# Reading an antibody interface on ribosomal protein bS6

The starting design is an antibody Fv modelled against small ribosomal subunit protein bS6 from an unclassified Candidatus Melainabacteria.

Target: MQKAPVKNLYEALIIIKPNLSDDDIEKNISQVESAIKNYGGNIVRIEEPVRRKFTHKIKSFKEGYYISFLFNAPPESPNTLKRTLIISDDVLRHVVLRREN

Starting design: VH: EVQLQQSGAELARPGASVKLSCKASGYTFTYHSMQWVKQRPGQGLEWIGAISPINGDTRYIQNFKGKATLTADKSSSTAYMQLSSLASEDSAVYYCARQPSRPGGKIDGYWGQGTSVTVSS VL: DIVMTQSPASLSMAIGEKVTIRCITSTDVNYLINWYQQKPGEPPKLLISETTKRAPGVPSRFSSSGYGTDFVFTIENMLSEDVADYYCLQIYYETDTFGGGTKLEIK

A model of the two together, with the target as the first chain:
Amino acid sequence: MQKAPVKNLYEALIIIKPNLSDDDIEKNISQVESAIKNYGGNIVRIEEPVRRKFTHKIKSFKEGYYISFLFNAPPESPNTLKRTLIISDDVLRHVVLRREN
Amino acid sequence: EVQLQQSGAELARPGASVKLSCKASGYTFTYHSMQWVKQRPGQGLEWIGAISPINGDTRYIQNFKGKATLTADKSSSTAYMQLSSLASEDSAVYYCARQPSRPGGKIDGYWGQGTSVTVSS
Amino acid sequence: DIVMTQSPASLSMAIGEKVTIRCITSTDVNYLINWYQQKPGEPPKLLISETTKRAPGVPSRFSSSGYGTDFVFTIENMLSEDVADYYCLQIYYETDTFGGGTKLEIK
Repeated sequence: MQKAPVKNLYEALIIIKPNLSDDDIEKNISQVESAIKNYGGNIVRIEEPVRRKFTHKIKSFKEGYYISFLFNAPPESPNTLKRTLIISDDVLRHVVLRREN
Repeated sequence: EVQLQQSGAELARPGASVKLSCKASGYTFTYHSMQWVKQRPGQGLEWIGAISPINGDTRYIQNFKGKATLTADKSSSTAYMQLSSLASEDSAVYYCARQPSRPGGKIDGYWGQGTSVTVSS
Repeated sequence: DIVMTQSPASLSMAIGEKVTIRCITSTDVNYLINWYQQKPGEPPKLLISETTKRAPGVPSRFSSSGYGTDFVFTIENMLSEDVADYYCLQIYYETDTFGGGTKLEIK
């Protein structure tokens, strides 16, 4: 029997390099969006990038842009998304969490 | 201060097209989806579709596929909705609205003032 | 397509009474329901985002709860200024859907 895929609600928090142009920030957002959609997800909302200082340096940077993505996707999507983010030159850190009420 | 300024009232003949505009100010246009909502006189709210200005991706409720076309111009911070093949049932007020921000910081919901479209023979 | 059933369609309440409006979805929308108020001649105003988060300046007498498919919006102690139309909106899926609305009047 075929059943519709279960989708869960996730939040991805991405930290990207602070020395990016506005166009490069937009490219990074678009790449994350595309990755989520390619793995069967939809975006619910994306938060405006916020520039913040780190307590400790991350890959030689003292600060970065924090960007949050709220999306729903199949259960395997967080791992696939994490793999895509690990190989991105601009991404300093990422966290993908399941949102439950 | 966030503002969404919509274009003026439209009077059109059946079968024509109109293009409505929604100019945004007071925030970074590309970081927020813009949605469009229809309301006929004395009727409820009807969600039409949304556009992600960063890449131009659109989504439409089934009833408006082929009726509405959403576009966005990053350089002018303006979203557009074109309504085609106008008929009397397209006579309504049309709103643009920015989707609310993440609740973790600031909860907001910004709406344009609405644009009246009247289709008459 | 997701169906949003909002009830009642109209409601007359006395000042100080509790208002209850329900929104039932045909499929699971998690906690992703927004609530809007609309007064005549005005655009809608966001009251509550994502079921529980009141928008800035919205009084605490407005609240909402629910999860999955069954959602409740409440006004404690109705005031004359609360006369308006009220709408739920699901924001979980790729496309959003409004409920049919509830007209709230003074008894």

Numbering runs sequentially along each chain. Heavy-chain CDR-H1 and CDR-H2 rest against the target helix bearing Glu26, Ile29, Glu33 and Lys37, while CDR-H3 reaches target Glu47. The light chain covers target Leu9, Val44, Arg45 and Asn72.

All structures and binding changes here come from computational prediction, not measurement. Each variant is compared with the template, the best design so far.

## Light-chain Leu32→Trp/Tyr92→Phe

Leu32 packs against target Leu9 and Val44, while Tyr92 lies against target Asn72, with a backbone hydrogen bond. Is there room for tryptophan, and does the hydroxyl matter?

Prediction: The pair is predicted to be strongly damaging, and no reliable pose emerges. Tryptophan may overfill a leucine-sized space, though neither mutation is tested alone.

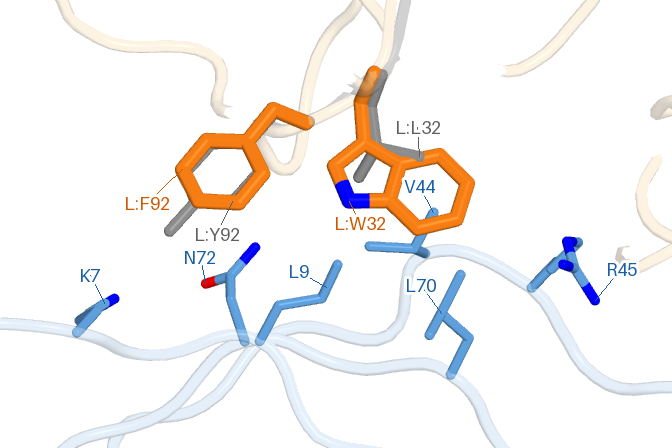
Light-chain Leu32→Trp/Tyr92→Phe overlaid on the template pose near target Leu9, Val44 and Asn72, with old side chains gray, new ones orange and target residues blue. Only one of the repeated predictions is pictured each time, with dashes for its possible hydrogen bonds; the text follows the consensus of the predictions, so the two can differ.

## Heavy-chain Tyr31→Met/Asn55→Thr

Tyr31 rests on target Ile29, Glu48 and Pro49, and Asn55 hydrogen-bonds to target Glu33. Can methionine and threonine do these jobs?

Prediction: This variant is predicted to be deleterious. Methionine keeps those packing partners, but threonine only grazes target Ser30 and Glu33. The missing hydrogen bond or aromatic ring could be responsible.

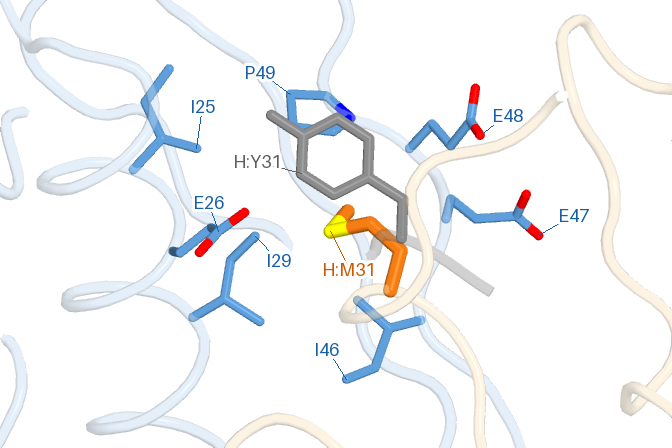
Heavy-chain Tyr31→Met beside target Ile29, Glu48 and Pro49.

## Heavy-chain Ile54→Tyr/Pro103→Trp

Ile54 packs against target Glu26 and Ile29, while Pro103 brushes target Glu47. What do two large rings bring?

Prediction: They are predicted to be damaging. Tyr54 hydrogen-bonds to target Glu33, and Trp103 spreads over target Leu13, Glu47, Val50, Tyr66 and Ser68. Yet heavy-chain Tyr31 loses target Ile29, suggesting that added bulk disturbs the existing fit.

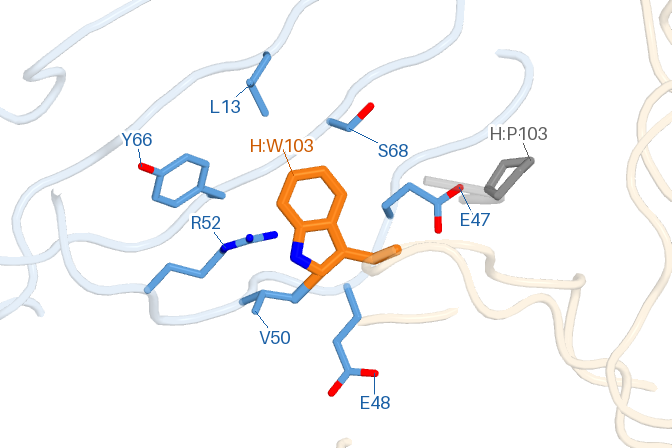
Heavy-chain Pro103→Trp near target Leu13, Val50 and Tyr66, with the template overlaid on the new pose.

## Heavy-chain Tyr31→Asp and light-chain Glu94→Ser

Tyr31 covers target Ile29, Glu48 and Pro49, whereas Glu94 just reaches target Asn42. Do smaller polar residues suit these sites?

Prediction: The change is predicted to be severely deleterious, leaving the pose uncertain. Aspartate probably fits poorly between hydrophobic residues and a glutamate.

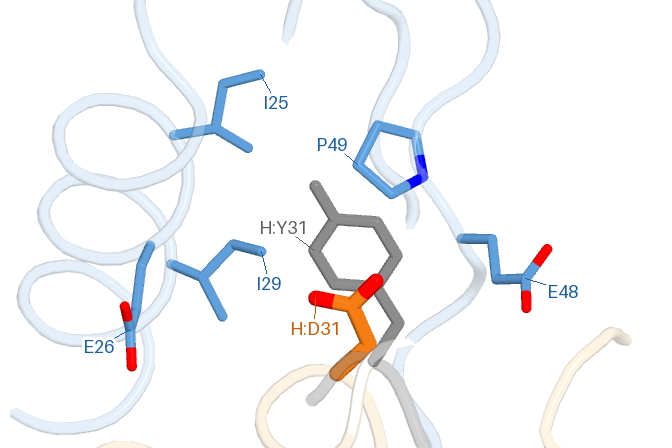
Heavy-chain Tyr31→Asp near target Ile29, Glu48 and Pro49.

## Heavy-chain Thr30→Val/Asp57→Arg and light-chain Glu94→Leu

Thr30 hydrogen-bonds to target Glu26, Asp57 forms a salt bridge with target Lys37, and Glu94 skims target Asn42. How do two hydrophobic replacements and a charge reversal fare?

Prediction: Together they are predicted to be highly damaging, with no dependable pose. Valine cannot supply threonine's side-chain hydrogen bond, and arginine may repel the lysine.

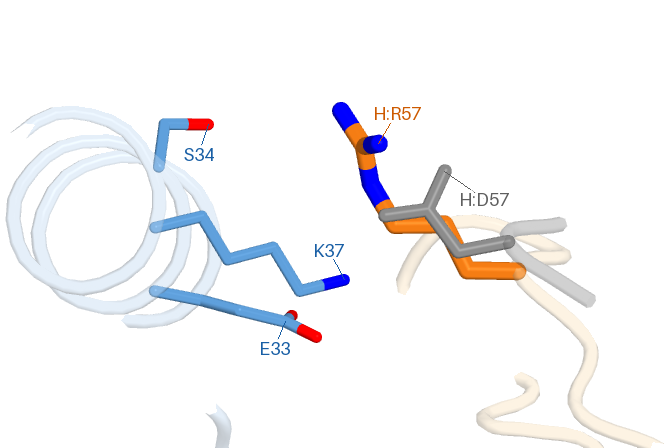
Heavy-chain Asp57→Arg beside target Glu33 and Lys37.

## Heavy-chain Tyr31→Trp/Ser101→Phe and light-chain Glu50→Ile

Tyr31 sits on target Ile29, Glu48 and Pro49. Ser101 grazes target Arg45 and Glu47, and Glu50 pairs with that arginine. Does more hydrophobic surface pay?

Prediction: This combination is predicted to be strongly deleterious, and its placement is unresolved. Isoleucine cannot form the salt bridge, and the rings may crowd the interface.

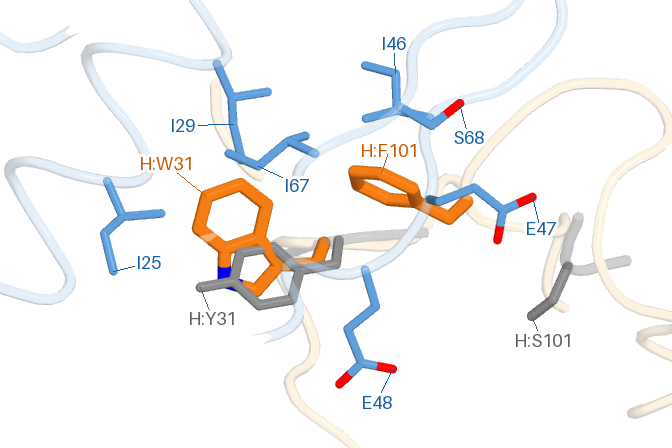
Heavy-chain Tyr31→Trp/Ser101→Phe overlaid on the template pose near target Ile29, Ile46 and Glu47.

## Light-chain Leu32→Asn/Tyr93→Phe

Leu32 meets target Leu9 and Val44, while Tyr93 has only a glancing contact with target Asn42. What if the first becomes polar and the second loses its hydroxyl?

Prediction: The result is predicted to be very damaging, without a trustworthy pose. An amide is probably a poor partner for this hydrophobic patch.

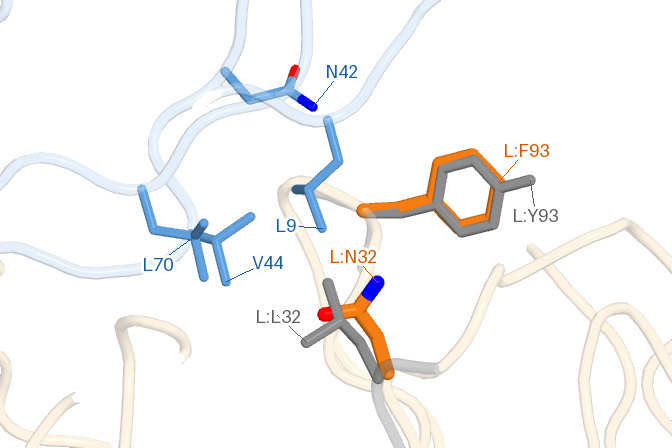
Light-chain Leu32→Asn/Tyr93→Phe overlaid on the template pose near target Leu9, Asn42 and Val44.

## Heavy-chain Tyr31→Ala/Ser101→Arg and light-chain Tyr31→Leu

Heavy-chain Tyr31 covers target Ile29 and Pro49, and Ser101 brushes target Arg45 and Glu47. Light-chain Tyr31 packs against target Leu9 and Asn101 and hydrogen-bonds to target Arg99. Can an arginine make up for two tyrosines?

Prediction: The exchange is predicted to be severely damaging, and no clear pose remains. Both rings' packing is likely diminished, and the new arginine may repel target Arg45.

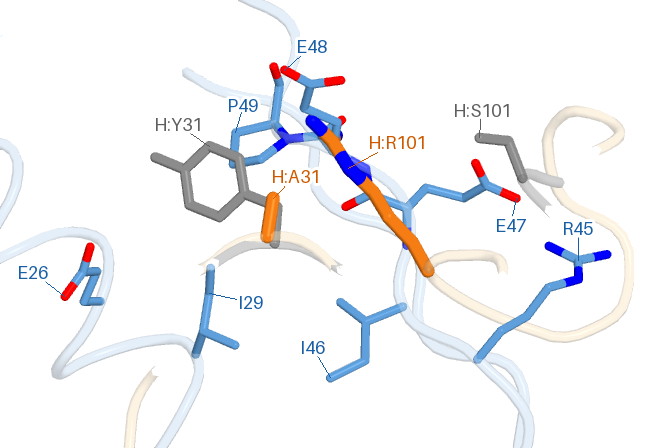
Heavy-chain Tyr31→Ala/Ser101→Arg overlaid on the template pose near target Ile29, Arg45 and Glu47.

## Heavy-chain Ile54→Phe/Asp57→Ser and light-chain Tyr31→Gly

Ile54 lies on target Glu26 and Ile29, Asp57 pairs with target Lys37, and Tyr31 engages target Leu9, Arg99 and Asn101. What follows when one grows and two shrink?

Prediction: The trio is predicted to be highly deleterious, with no settled placement. Glycine removes an entire contacting side chain, a plausible cause among several.

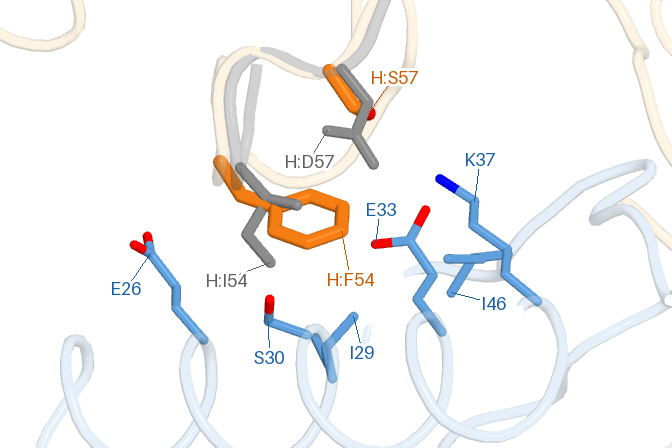
Heavy-chain Ile54→Phe/Asp57→Ser overlaid on the template pose near target Ile29, Glu33 and Lys37.

## Heavy-chain Tyr31→Gln/Asn55→Gly and light-chain Leu32→Thr

Tyr31 packs against target Ile29, Glu48 and Pro49, Asn55 bonds to target Glu33, and Leu32 covers target Leu9 and Val44. Will smaller residues serve?

Prediction: They are predicted to be strongly damaging, and the pose is doubtful. Hydrophobic packing probably thins on both chains at once.

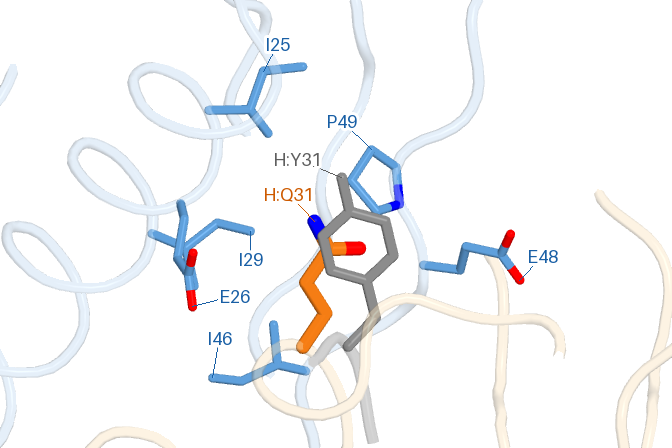
Heavy-chain Tyr31→Gln near target Ile29, Glu48 and Pro49.

## Heavy-chain Ser52→Thr and light-chain Asn30→Ile/Ile91→Val

These residues lightly touch target Glu33, Leu9 and Val44, respectively. How freely can such marginal positions vary?

Prediction: This set is predicted to be severely deleterious, yielding no credible pose. The slight original contacts do not explain why.

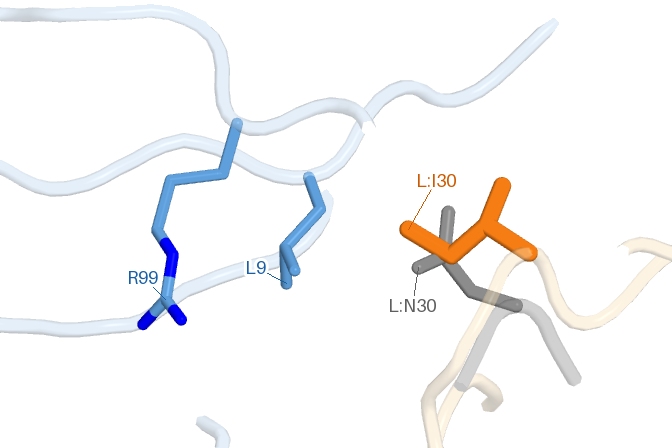
Light-chain Asn30→Ile beside target Leu9 and Arg99.

## Heavy-chain Arg102→Val and light-chain Tyr92→Leu

Arg102 packs against target Glu47, with a backbone hydrogen bond, and lies close to target Arg45 and Arg99. Tyr92 engages target Asn72. What do aliphatic replacements offer?

Prediction: The pair is predicted to be strongly advantageous and becomes the template. Val102 packs against target Arg45, while Leu92 stays on target Asn72 and gains a backbone hydrogen bond to target Asn42. Relief of charge repulsion is a likely contributor, although light-chain Lys53 now approaches target Arg45 and neither mutation is isolated.

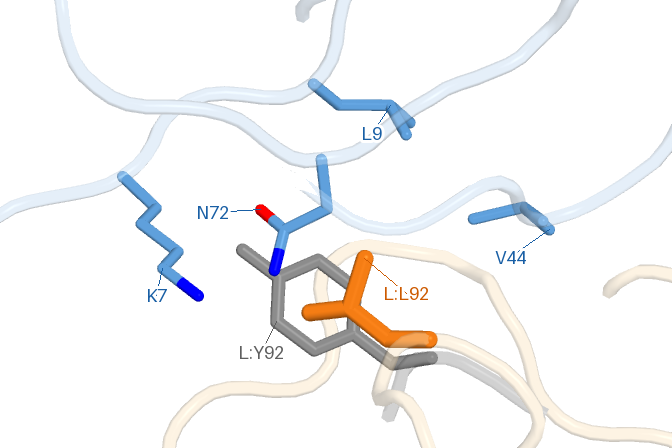
Light-chain Tyr92→Leu near target Leu9, Val44 and Asn72.

## Heavy-chain Tyr31→Ile and light-chain Asn30→Val/Leu92→Val

Tyr31 spans target Ile29, Glu48 and Pro49, Asn30 skims target Leu9 and Arg99, and Leu92 meets target Asn42 and Asn72. Do β-branched residues fit here?

Prediction: They are predicted to be very damaging. Ile31 retains only target Pro49, neither valine makes a lasting contact, and light-chain Tyr31 loses its hydrogen bond to target Arg99. The replacements at heavy-chain 31 and light-chain 92 may lack reach.

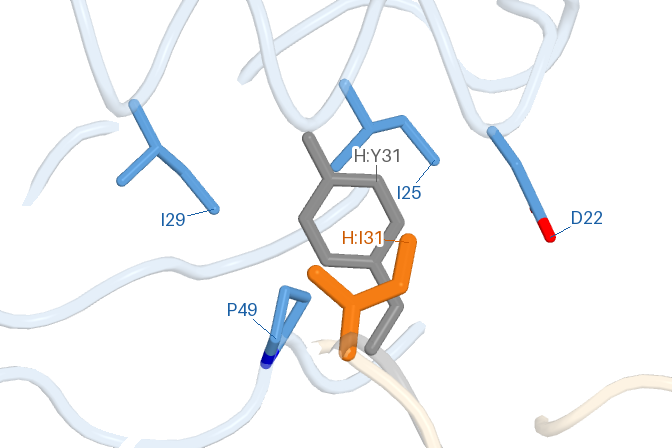
Heavy-chain Tyr31→Ile near target Ile29 and Pro49, with the template overlaid on the new pose.

## Heavy-chain Val102→Phe and light-chain Glu50→Gln

Both original residues meet target Arg45, valine through packing and glutamate through a salt bridge. How do a ring and an amide compare?

Prediction: This variant is predicted to be deleterious. Phe102 packs against target Arg45 and Glu47, and new backbone hydrogen bonds form, but Gln50 hardly reaches the arginine. Losing the salt bridge may outweigh those gains.

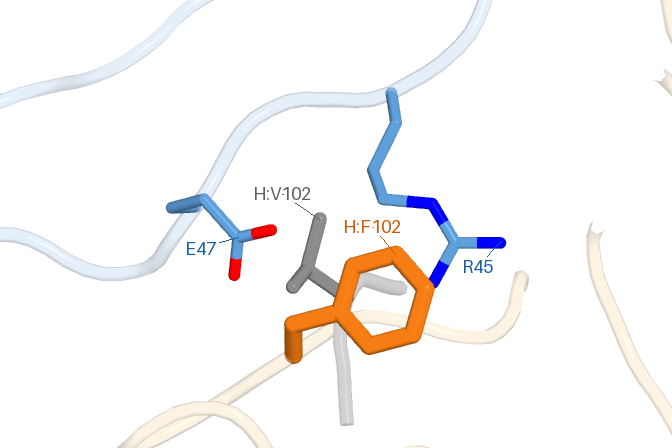
Heavy-chain Val102→Phe beside target Arg45 and Glu47.

## Light-chain Asn30→Ser/Asp96→Asn

Asn30 brushes target Leu9 and Arg99, and Asp96 has no persistent target contact. Do these peripheral mutations register?

Prediction: They are predicted to be beneficial, and both enter the template. Ser30 grazes target Leu9 and Glu100, while Asn96 still has no steady partner, so the contacts leave the gain unexplained.

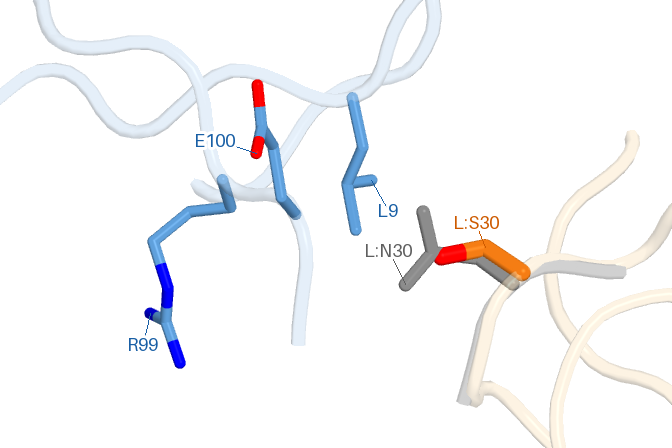
Light-chain Asn30→Ser near target Leu9, Arg99 and Glu100.

## Heavy-chain Asp57→Asn/Val102→Thr

Asp57 pairs with target Lys37, and Val102 rests on target Arg45. What happens when each becomes polar and uncharged?

Prediction: The pair is predicted to be neutral, so the template stands. Asn57 keeps only a faint contact with the lysine, while Thr102 hydrogen-bonds to target Glu47. Loss and gain may cancel, or both may be small.

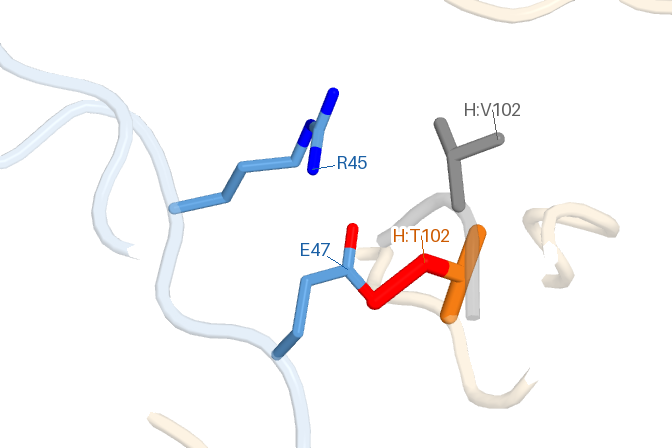
Heavy-chain Val102→Thr beside target Arg45 and Glu47.

## Heavy-chain Pro103→Arg/Gly104→Asp/Ile107→Val

Pro103 and Gly104 only skim target Glu47, and Ile107 makes no consistent target contact. Does this loop have a use for opposite charges?

Prediction: The trio is predicted to be advantageous and is carried forward. Arg103 packs against target Glu47 and Val50 and hydrogen-bonds to the target Glu48 backbone. Asp104 forms a salt bridge with target Arg52, while Val107 stays out of steady contact. Light-chain Lys53 also leaves target Arg45. Better charge matching probably helps, though the mutations are tested together.

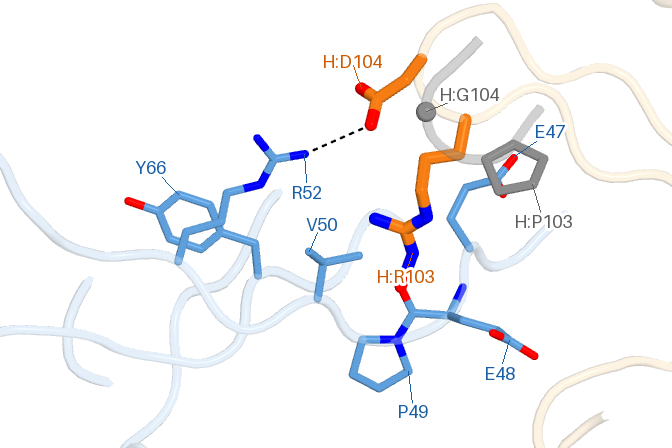
Heavy-chain Pro103→Arg/Gly104→Asp near target Glu47, Glu48, Val50 and Arg52.

## What the target asks of a binder

The best design carries heavy-chain Arg102→Val/Pro103→Arg/Gly104→Asp/Ile107→Val and light-chain Asn30→Ser/Tyr92→Leu/Asp96→Asn. It is predicted to be strongly advantageous relative to the start, with a confidently modelled interface.

Final design: VH: EVQLQQSGAELARPGASVKLSCKASGYTFTYHSMQWVKQRPGQGLEWIGAISPINGDTRYIQNFKGKATLTADKSSSTAYMQLSSLASEDSAVYYCARQPSVRDGKVDGYWGQGTSVTVSS VL: DIVMTQSPASLSMAIGEKVTIRCITSTDVSYLINWYQQKPGEPPKLLISETTKRAPGVPSRFSSSGYGTDFVFTIENMLSEDVADYYCLQILYETNTFGGGTKLEIK

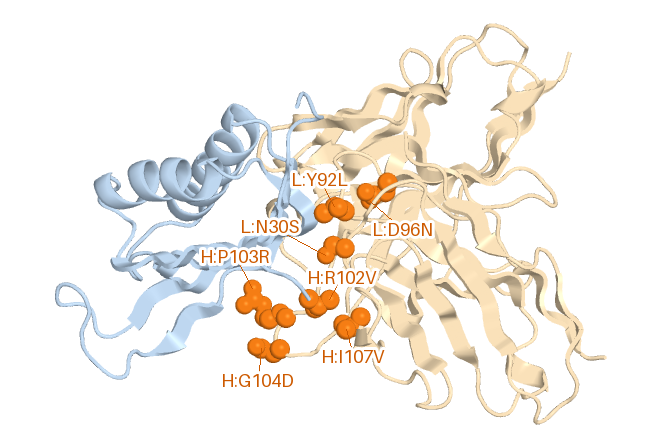
The final complex, target pale blue and binder pale orange, with mutated side chains as orange spheres.

Because every variant combines mutations, preferences at single positions are inferences. For packing, the predictions favor heavy-chain Tyr31 and Ile54 around target Ile29, light-chain Tyr31 and Leu32 around target Leu9, and light-chain Leu92 against target Asn72. For polar contacts, they favor heavy-chain Thr30 at target Glu26 and light-chain Glu50 at target Arg45. Heavy-chain Asp57 pairs with target Lys37 but appears more negotiable.

In CDR-H3, they favor a small uncharged residue at 102, arginine at 103 beside the target's glutamates, and aspartate at 104 facing target Arg52. They disfavor positive charge near target Arg45, added aromatic bulk, and small or polar replacements at the hydrophobic contacts.